# Designing a nanobody against ZapA

The target is cell division protein ZapA from an unclassified Candidatus Dependentiae bacterium.

Target sequence: MKQEVEHYSVTICGEVYSLISDEGSGTVGELASHVDSLMKQVSNRMKSPDQKKAAVMVALMLAREVRLLEKTVLQNYQKSEYLIDLIDREISAL

Starting nanobody, numbered sequentially along the chain: QVQLVESGGGLVQAGGSLRLSCAASGSTSGIIMMGWYRQAPGKQRELVAAIMRLGYIEYADSVKGRFTLSRDNAKNTVYLQMNSLKPEDTAVYYCNVHSSGQYWGQGTQVTVSS

A model of the two together, with the target as the first chain:
């Protein structure tokens, strides 16, 4: 079912942010909690806490995870095409 | 629905260059992958090059260093620059796009003569 675009408020590291999403409150809350957790992990390793630098570091961590997922997805696309092509060639041989 | 327009194929001598393009139109906001496959007669269709939404690019080992994939996001277009072409690069090249579904171009013939 499609979700309507709604307004949400989330708290990350004690700060409130307003955002718009069509993903529903459960998903928005899970995303905010995940980002909050990453922010705390990065901040705990900093000698001088800096939310801006911590946020940039979290963004880099997430970008790295997305890059790895993109590689995996592309590998899966290639496996699927290999199998489809193999099946098509077997049908043509009949 | 995504529509694909391919161009740039043809006949070229070994060592030459060609540039393929594939422009996507229609419902393009959901595109997560654009790229090229190729298939020579009697051979398995193989990935040549692909770019993912956030920038991961993969090339087939056989084309690394000779082919360059680039993307113009404003035009939803990918380009495959093919340099140092060899007779074994002869194939039908197909634009391939993944979004909510999978889409293929009609194919363009690339023929490399020795």
């Amino acid at each position: 079912m499609k979700q309507e675009v709604e307004h949400y408020s989330v708290t990350i590291c004690g700060e409130v942010y307003s955002l718009i999403s069509d993903e529903g409150s459960g998903t928005v809350g899970e995303l905010a909690s995940h980002v909050d957790s990453l922010m705390k992990q990065v901040s705990n390793r900093m000698k001088s806490p800096d939310q801006k630098k911590a946020a940039v570091m979290v963004a880099l961590m997430l970008a790295r995870e997305v890059r790895l997922l993109e590689k995996t997805v592309l590998q899966n696309y290639q496996k699927s095409e290999y199998l489809i092509d193999l099946i098509d060639r077997e049908i043509s041989a009949l | 629905q995504v529509q694909l327009v391919e161009s740039g194929g043809g006949l070229v001598q070994a060592g030459g260059s060609l540039r393929l393009s594939c422009a996507a139109s229609g419902s393009t906001s959901g595109i997560i992958m654009m790229g090229w496959y190729r298939q020579a007669p009697g051979k398995q269709r193989e990935l040549v090059a692909a770019i993912m939404r956030l920038g991961y690019i993969e090339y087939a080992d056989s084309v690394k260093g000779r082919f360059t994939l680039s993307r113009d996001n404003a035009k939803n277009t990918v380009y495959l620059q093919m340099n140092s072409l060899k007779p074994e690069d002869t194939a039908v090249y197909y634009c391939n796009v993944h979004s909510s579904g999978q889409y293929w171009g009609q194919g363009t013939q690339v023929t490399v003569s020795s």

All structures and effects on binding described here are computational predictions, and none has been measured.

1. The trial A50L/M52L/Y56I changes the binder's CDR2 loop. A50 rests against target L74, M52 against target E70, V73 and L74, and Y56 against target R67, E70, K71 and L74, with a backbone hydrogen bond to E70. Probably, these mutations leave the binder holding the target far less tightly than the starting design does. No reliable bound structure emerges. All three positions meet target L74, so the new shapes may fit poorly around it.

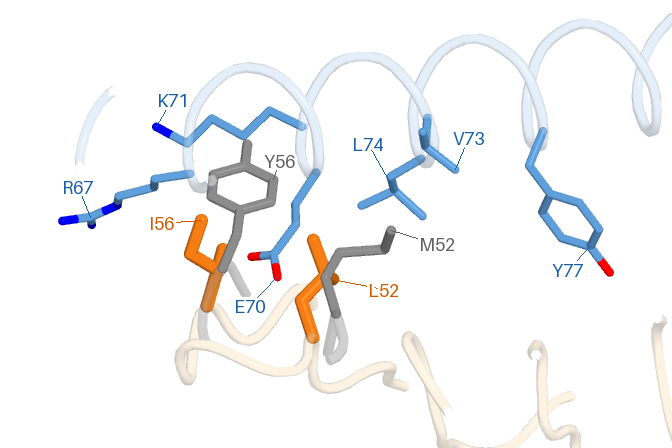
Binder mutations Y56I and M52L are shown near target E70, V73 and L74, with old side chains gray, new ones orange and target residues blue. Only one of the repeated predictions is pictured each time, with dashes for its possible hydrogen bonds; only those that persist from model to model count as bonds in the text.

2. L54F/G55E/Y56R alters the same loop. Binder L54 touches target V66 and E70 and makes a backbone hydrogen bond to E70, G55 grazes target R67 and E70, and Y56 lies across R67, E70, K71 and L74. I'd call this a heavy loser for predicted binding. Its placement is uncertain, but both new charges could meet like charges on the target: E55 near E70, and R56 near R67 and K71.

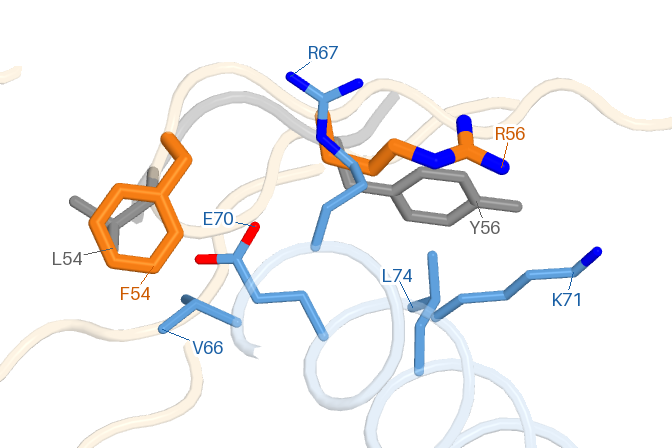
Y56R and L54F are shown near target V66, R67 and E70, with the variant laid onto the earlier design's pose.

3. M52S/Y56D/E58W replaces three CDR2 residues that all contact target L74. The variant's affinity is estimated to be much lower than that of the current lead, still the starting design. The prediction settles on no clear arrangement. Serine and aspartate offer little nonpolar surface to cover a leucine, which may explain the loss, although the bulky W58 could also contribute.

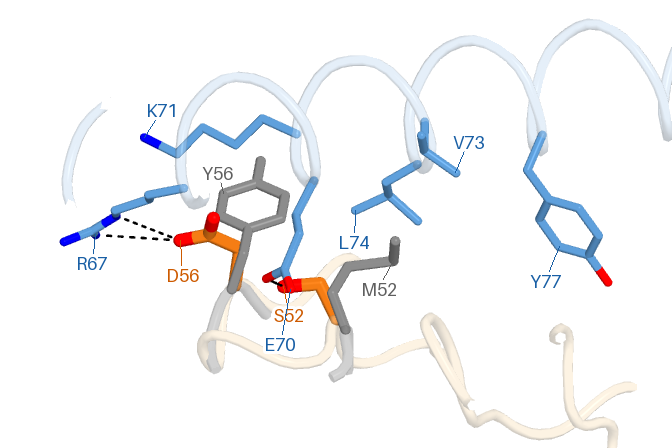
Y56D and M52S are shown near target E70, K71, V73 and L74.

4. L54A/G55Q/Y56L changes the CDR2 stretch facing the target helix from V66 to L74. Set against the current lead, the variant is predicted to be a much weaker binder, and its position on the target is unresolved. Binder Y56 has been replaced in every trial so far, which suggests that its ring matters, but it has never changed alone.

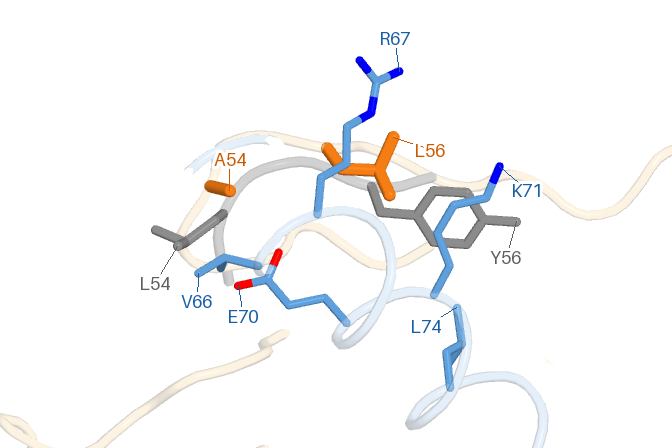
Y56L and L54A are shown near target V66, R67, E70 and L74.

5. L54V shortens the CDR2 side chain that touches target V66 and E70. Looking at this mutation, the predicted binding verdict is unfavorable. Valine branches closer to the backbone and reaches less far than leucine, but without a dependable model of the complex the cause remains open.

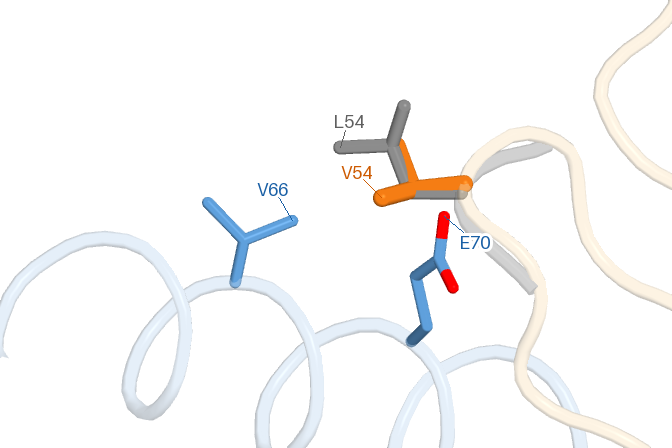
L54V is shown beside target V66 and E70.

6. L54Y/Y56W/H98S enlarges two CDR2 residues that contact target E70 and shrinks CDR3 residue H98, which lies against target Y77. These mutations probably leave the binder attached much less tightly, and no trustworthy complex is obtained. An aromatic ring at binder position 56 is not enough in this combination, though lost packing on Y77 could also be responsible.

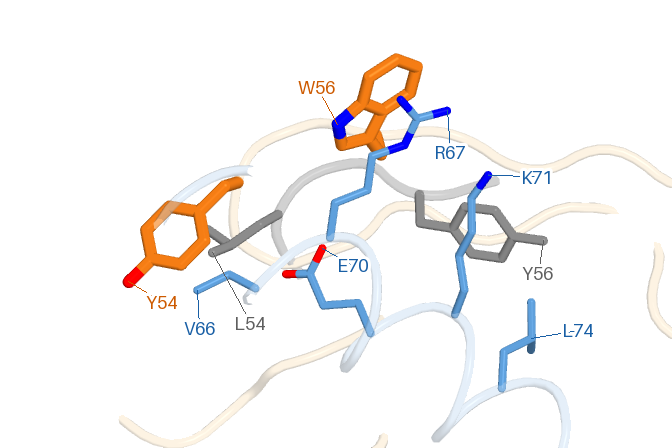
Y56W and L54Y are shown near target V66, R67, E70 and K71.

7. In I57T/E58D/H98R, CDR2 residue I57 has no consistent target contact, E58 touches target L74, and H98 touches target Y77. I'd call the set about neutral for predicted binding, and it is not kept. Binder R98 retains the Y77 contact and forms a salt bridge with target E81, while R53 gains a backbone hydrogen bond to target E70. T57 stays clear of the target, D58 only brushes L74, and Y56 loses target R67. The gains and losses may simply cancel.

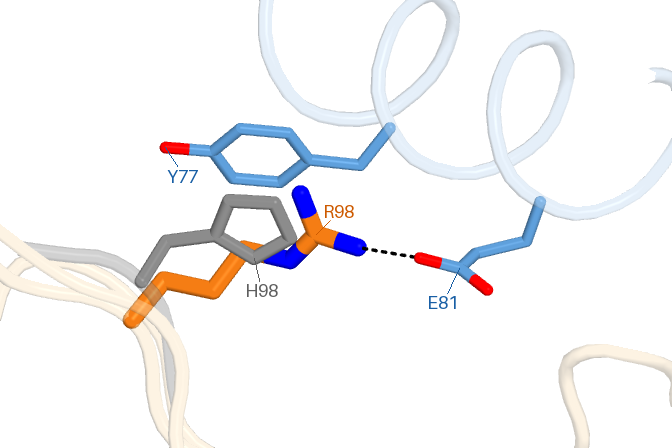
H98R is shown beside target Y77 and E81.

8. L54T puts a small polar residue in place of the CDR2 leucine against target V66 and E70. The variant's affinity is estimated to exceed that of the starting design, and it becomes the current lead. T54 keeps the old contacts and adds hydrogen bonds to target R67 and E70. Threonine resembles valine in shape, so its hydroxyl is the likely reason it fares better than L54V. Nearby, binder R53 gains a backbone hydrogen bond to E70 and E58 bonds to target Q78, while Y56 loses its contacts with E70 and L74.

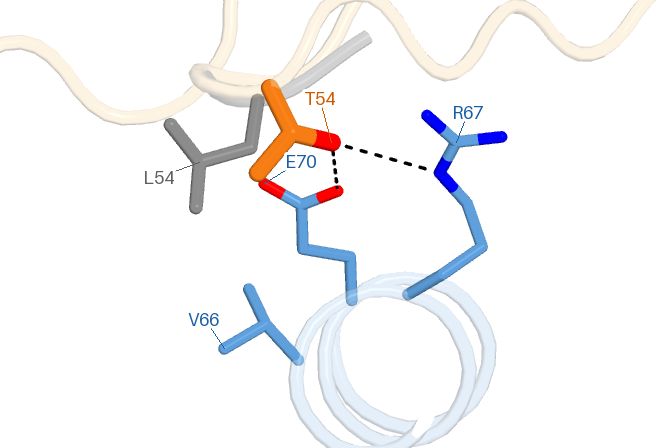
L54T is shown beside target V66, R67 and E70.

9. T54W/G55I/H98R replaces that hydrogen-bonding threonine, the neighboring glycine, which now has no stable target contact, and the histidine against target Y77. Set against the current lead, this variant is a stronger binder in the prediction, and all three mutations are carried forward. W54 gives up the hydroxyl's bonds but keeps the packing on target V66 and E70 and the backbone bond. I55 covers target A63, V66 and R67 and makes its own backbone bond to E70. R98 touches Y77 and pairs with target E81, and binder Y56 recovers its lost contacts. Broader nonpolar coverage plausibly helps, but the credit cannot be divided.

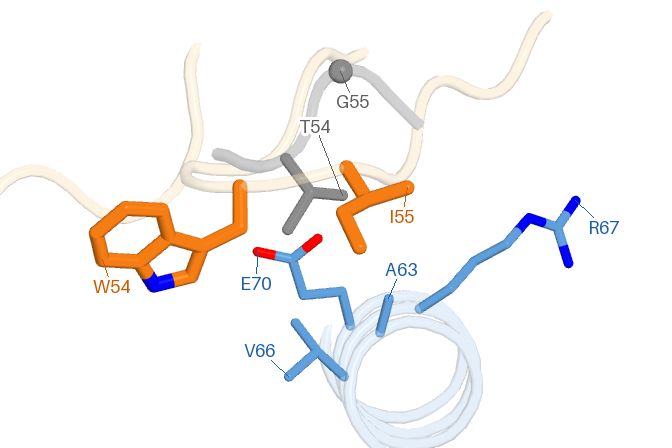
T54W and G55I are shown near target A63, V66, R67 and E70.

10. I55S changes only the CDR2 isoleucine lying over target A63, V66 and R67. Here the computed verdict on binding is unfavorable. S55 keeps the backbone hydrogen bond to target E70 but loses all of that packing. The comparison suggests that the isoleucine side chain contributes in its own right, by burying a largely nonpolar patch.

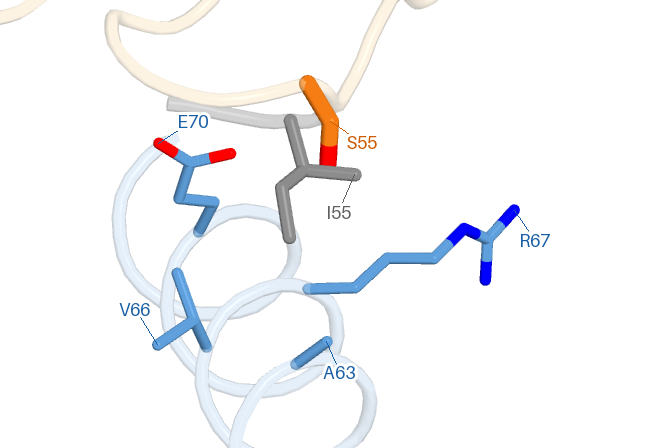
I55S is shown beside target A63, V66, R67 and E70.

11. M52A/W54G/E58D trims three CDR2 side chains. M52 contacts target E70, V73 and L74, W54 contacts V66 and E70, and E58 touches L74 and hydrogen-bonds to Q78. Probably, the mutations leave the binder gripping the target far less tightly. No convincing bound structure is found. Removing so much bulk presumably leaves the helix poorly covered, and glycine may also loosen the loop.

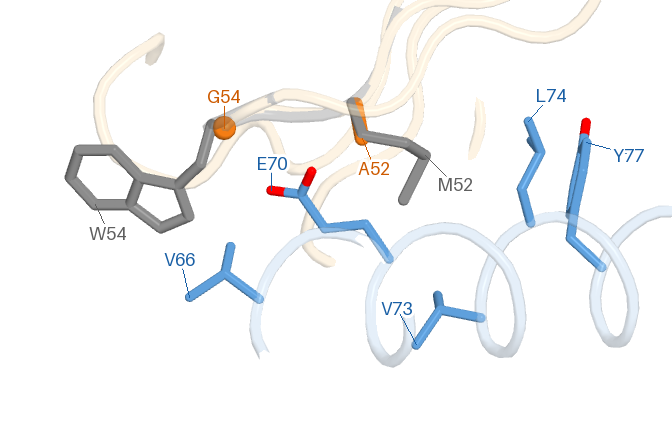
M52A and W54G are shown near target V66, E70, V73 and L74.

12. M52V/I55F/R98F changes the methionine over target E70, V73 and L74, the isoleucine over A63, V66 and R67, and the CDR3 arginine at Y77 and E81. I'd expect this set to be a loser for binding, by a wide margin. F55 preserves the isoleucine's contacts, but V52 no longer reaches V73, and F98 touches Y77 without the salt bridge. Binder R53 also loses its bond to E70. Binder R45 now pairs with E81 and N96 engages Y77, which apparently does not compensate.

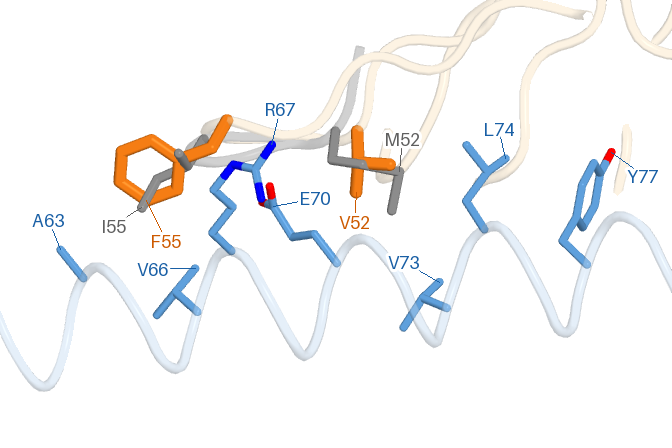
I55F and M52V are shown along the target helix from A63 to Y77.

13. I32V/A50L/R53T involves CDR1 residue I32, against target Y77, and CDR2 residues A50, against target L74, and R53, whose backbone bonds to target E70. The estimated affinity is far below that of the current lead, and the binding geometry is uncertain. As A50L also appears in trial 1, crowding at L74 is a possible cause, though neither trial isolates it.

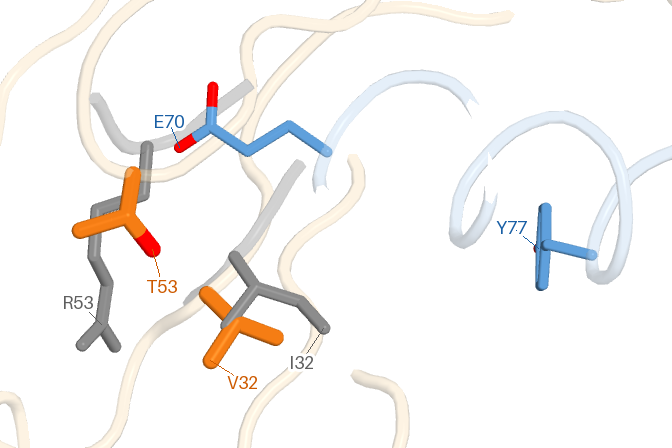
R53T and I32V are shown with target E70 and Y77.

14. R53K exchanges one positive CDR2 residue for another at a position whose contact is a backbone hydrogen bond to target E70. Set against the current lead, the variant is predicted to be a roughly equivalent binder, and R53 stays. K53 makes the same bond, as expected for an interaction that does not use the side chain.

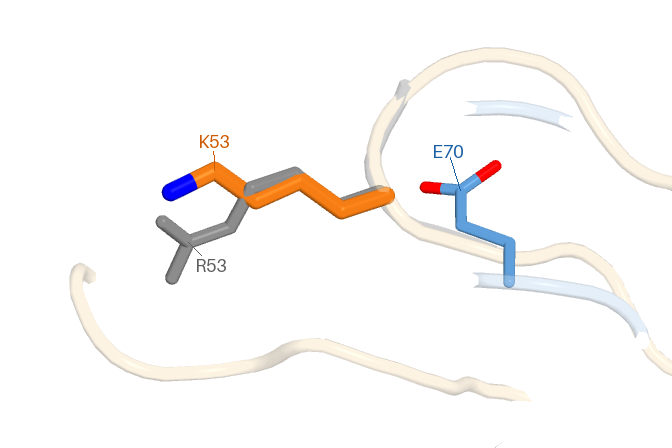
R53K is shown beside target E70.

15. In I32V/E58D/Q102R, binder I32 touches target Y77, E58 contacts target L74 and Q78, and CDR3 residue Q102 hydrogen-bonds to target E81. Looking at these mutations, the predicted binding verdict is favorable, and all three enter the current lead. V32 still touches Y77, while D58 loses Q78 and only skims L74. R102 forms a salt bridge with E81 and lies against target I84. Binder R98 adds a hydrogen bond to target S80, and framework Q44 loses target D85. A second positive charge at E81 is a plausible source of the gain, although it is not tested alone.

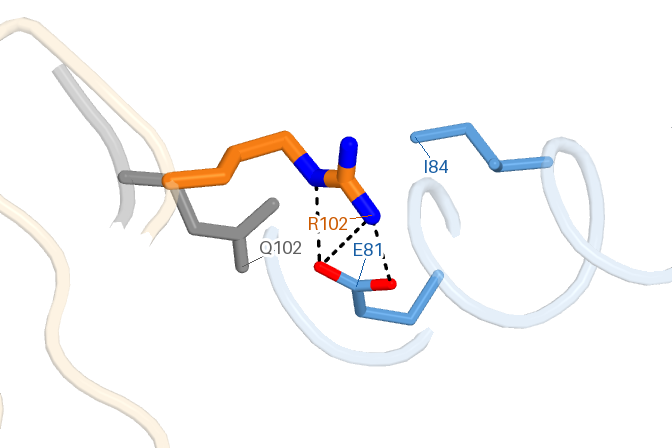
Q102R is shown beside target E81 and I84.

16. V32I/R98K/R102Y restores the CDR1 isoleucine at target Y77 and replaces both CDR3 arginines that pair with target E81. R98 also contacts Y77 and S80, and R102 contacts I84. The binder probably holds the target much less tightly, and it cannot be placed reliably. Earlier leads accommodate I32, so suspicion falls on CDR3: tyrosine lacks the charge, and lysine offers fewer hydrogen-bonding options than arginine.

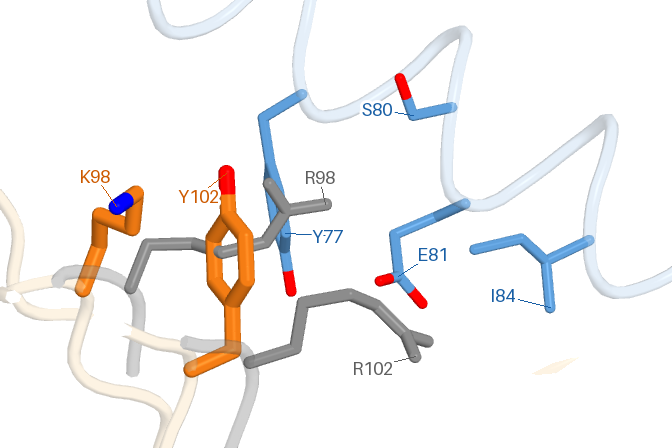
R102Y and R98K are shown near target Y77, S80, E81 and I84.

17. R53Y/Y56D/R98N changes binder R53, bonded through its backbone to target E70, Y56, spread over target R67, E70, K71 and L74, and R98, at target Y77, S80 and E81. I'd call this a severe loser for predicted binding. The model gives no firm arrangement, but the variant gives up both a broad ring and a charge complementary to E81, so it may weaken both ends of the interface.

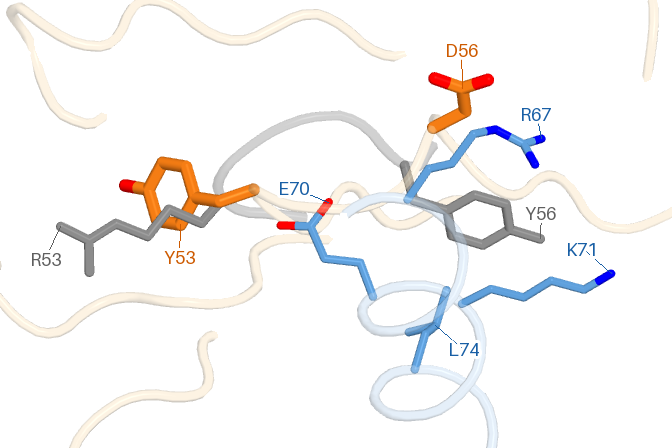
Y56D and R53Y are shown near target R67, E70, K71 and L74, with the variant laid onto the earlier design's pose.

The best design is the lead from trial 15, carrying I32V/L54W/G55I/E58D/H98R/Q102R relative to the start. It is predicted to bind far better than the starting nanobody, and its interface is modelled with confidence.

Final sequence: QVQLVESGGGLVQAGGSLRLSCAASGSTSGIVMMGWYRQAPGKQRELVAAIMRWIYIDYADSVKGRFTLSRDNAKNTVYLQMNSLKPEDTAVYYCNVRSSGRYWGQGTQVTVSS

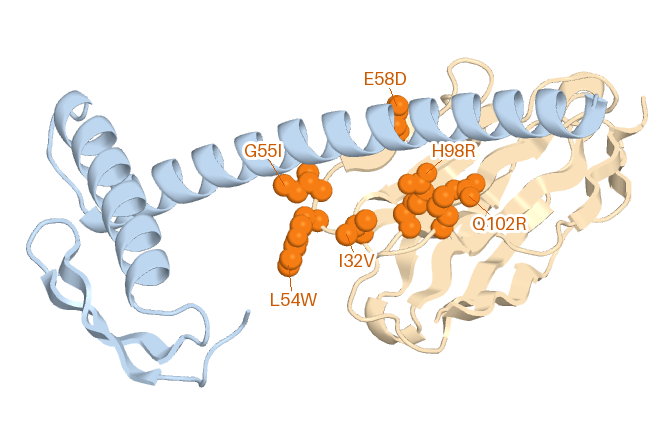
The final complex is shown with the target pale blue, the binder pale orange and the side chains that differ from the start as orange spheres.

The predictions favor a binder that covers the target's helical face from A63 to R89, with nonpolar packing at one end and positive charge toward the other. In CDR2, they favor a hydrophobic side chain such as I55 over target A63, V66 and R67, and backbone hydrogen bonds from binder residues 53 to 56 to target E70. Position 54 follows no simple size rule: threonine improves on leucine, valine does worse, and tryptophan serves alongside I55. Position 53 accepts arginine or lysine.

Around target V73 and L74, the predictions favor keeping the binder's small A50, flexible M52 and aromatic Y56. Every variant changing any of these fares much worse, although always with other mutations present. Target Y77 is covered by binder V32, M33 and R98, and target E81 appears best matched by arginines at 98 and 102. The framework completes the surface, with binder Y37 and W104 against E81, L47 against L74 and Q78, R45 paired with D85, and Q44 at Y82 and R89. The changes to avoid, on these predictions, are serine at 55, valine at 54, and combinations that strip the packing around L74 or remove the arginines facing E81.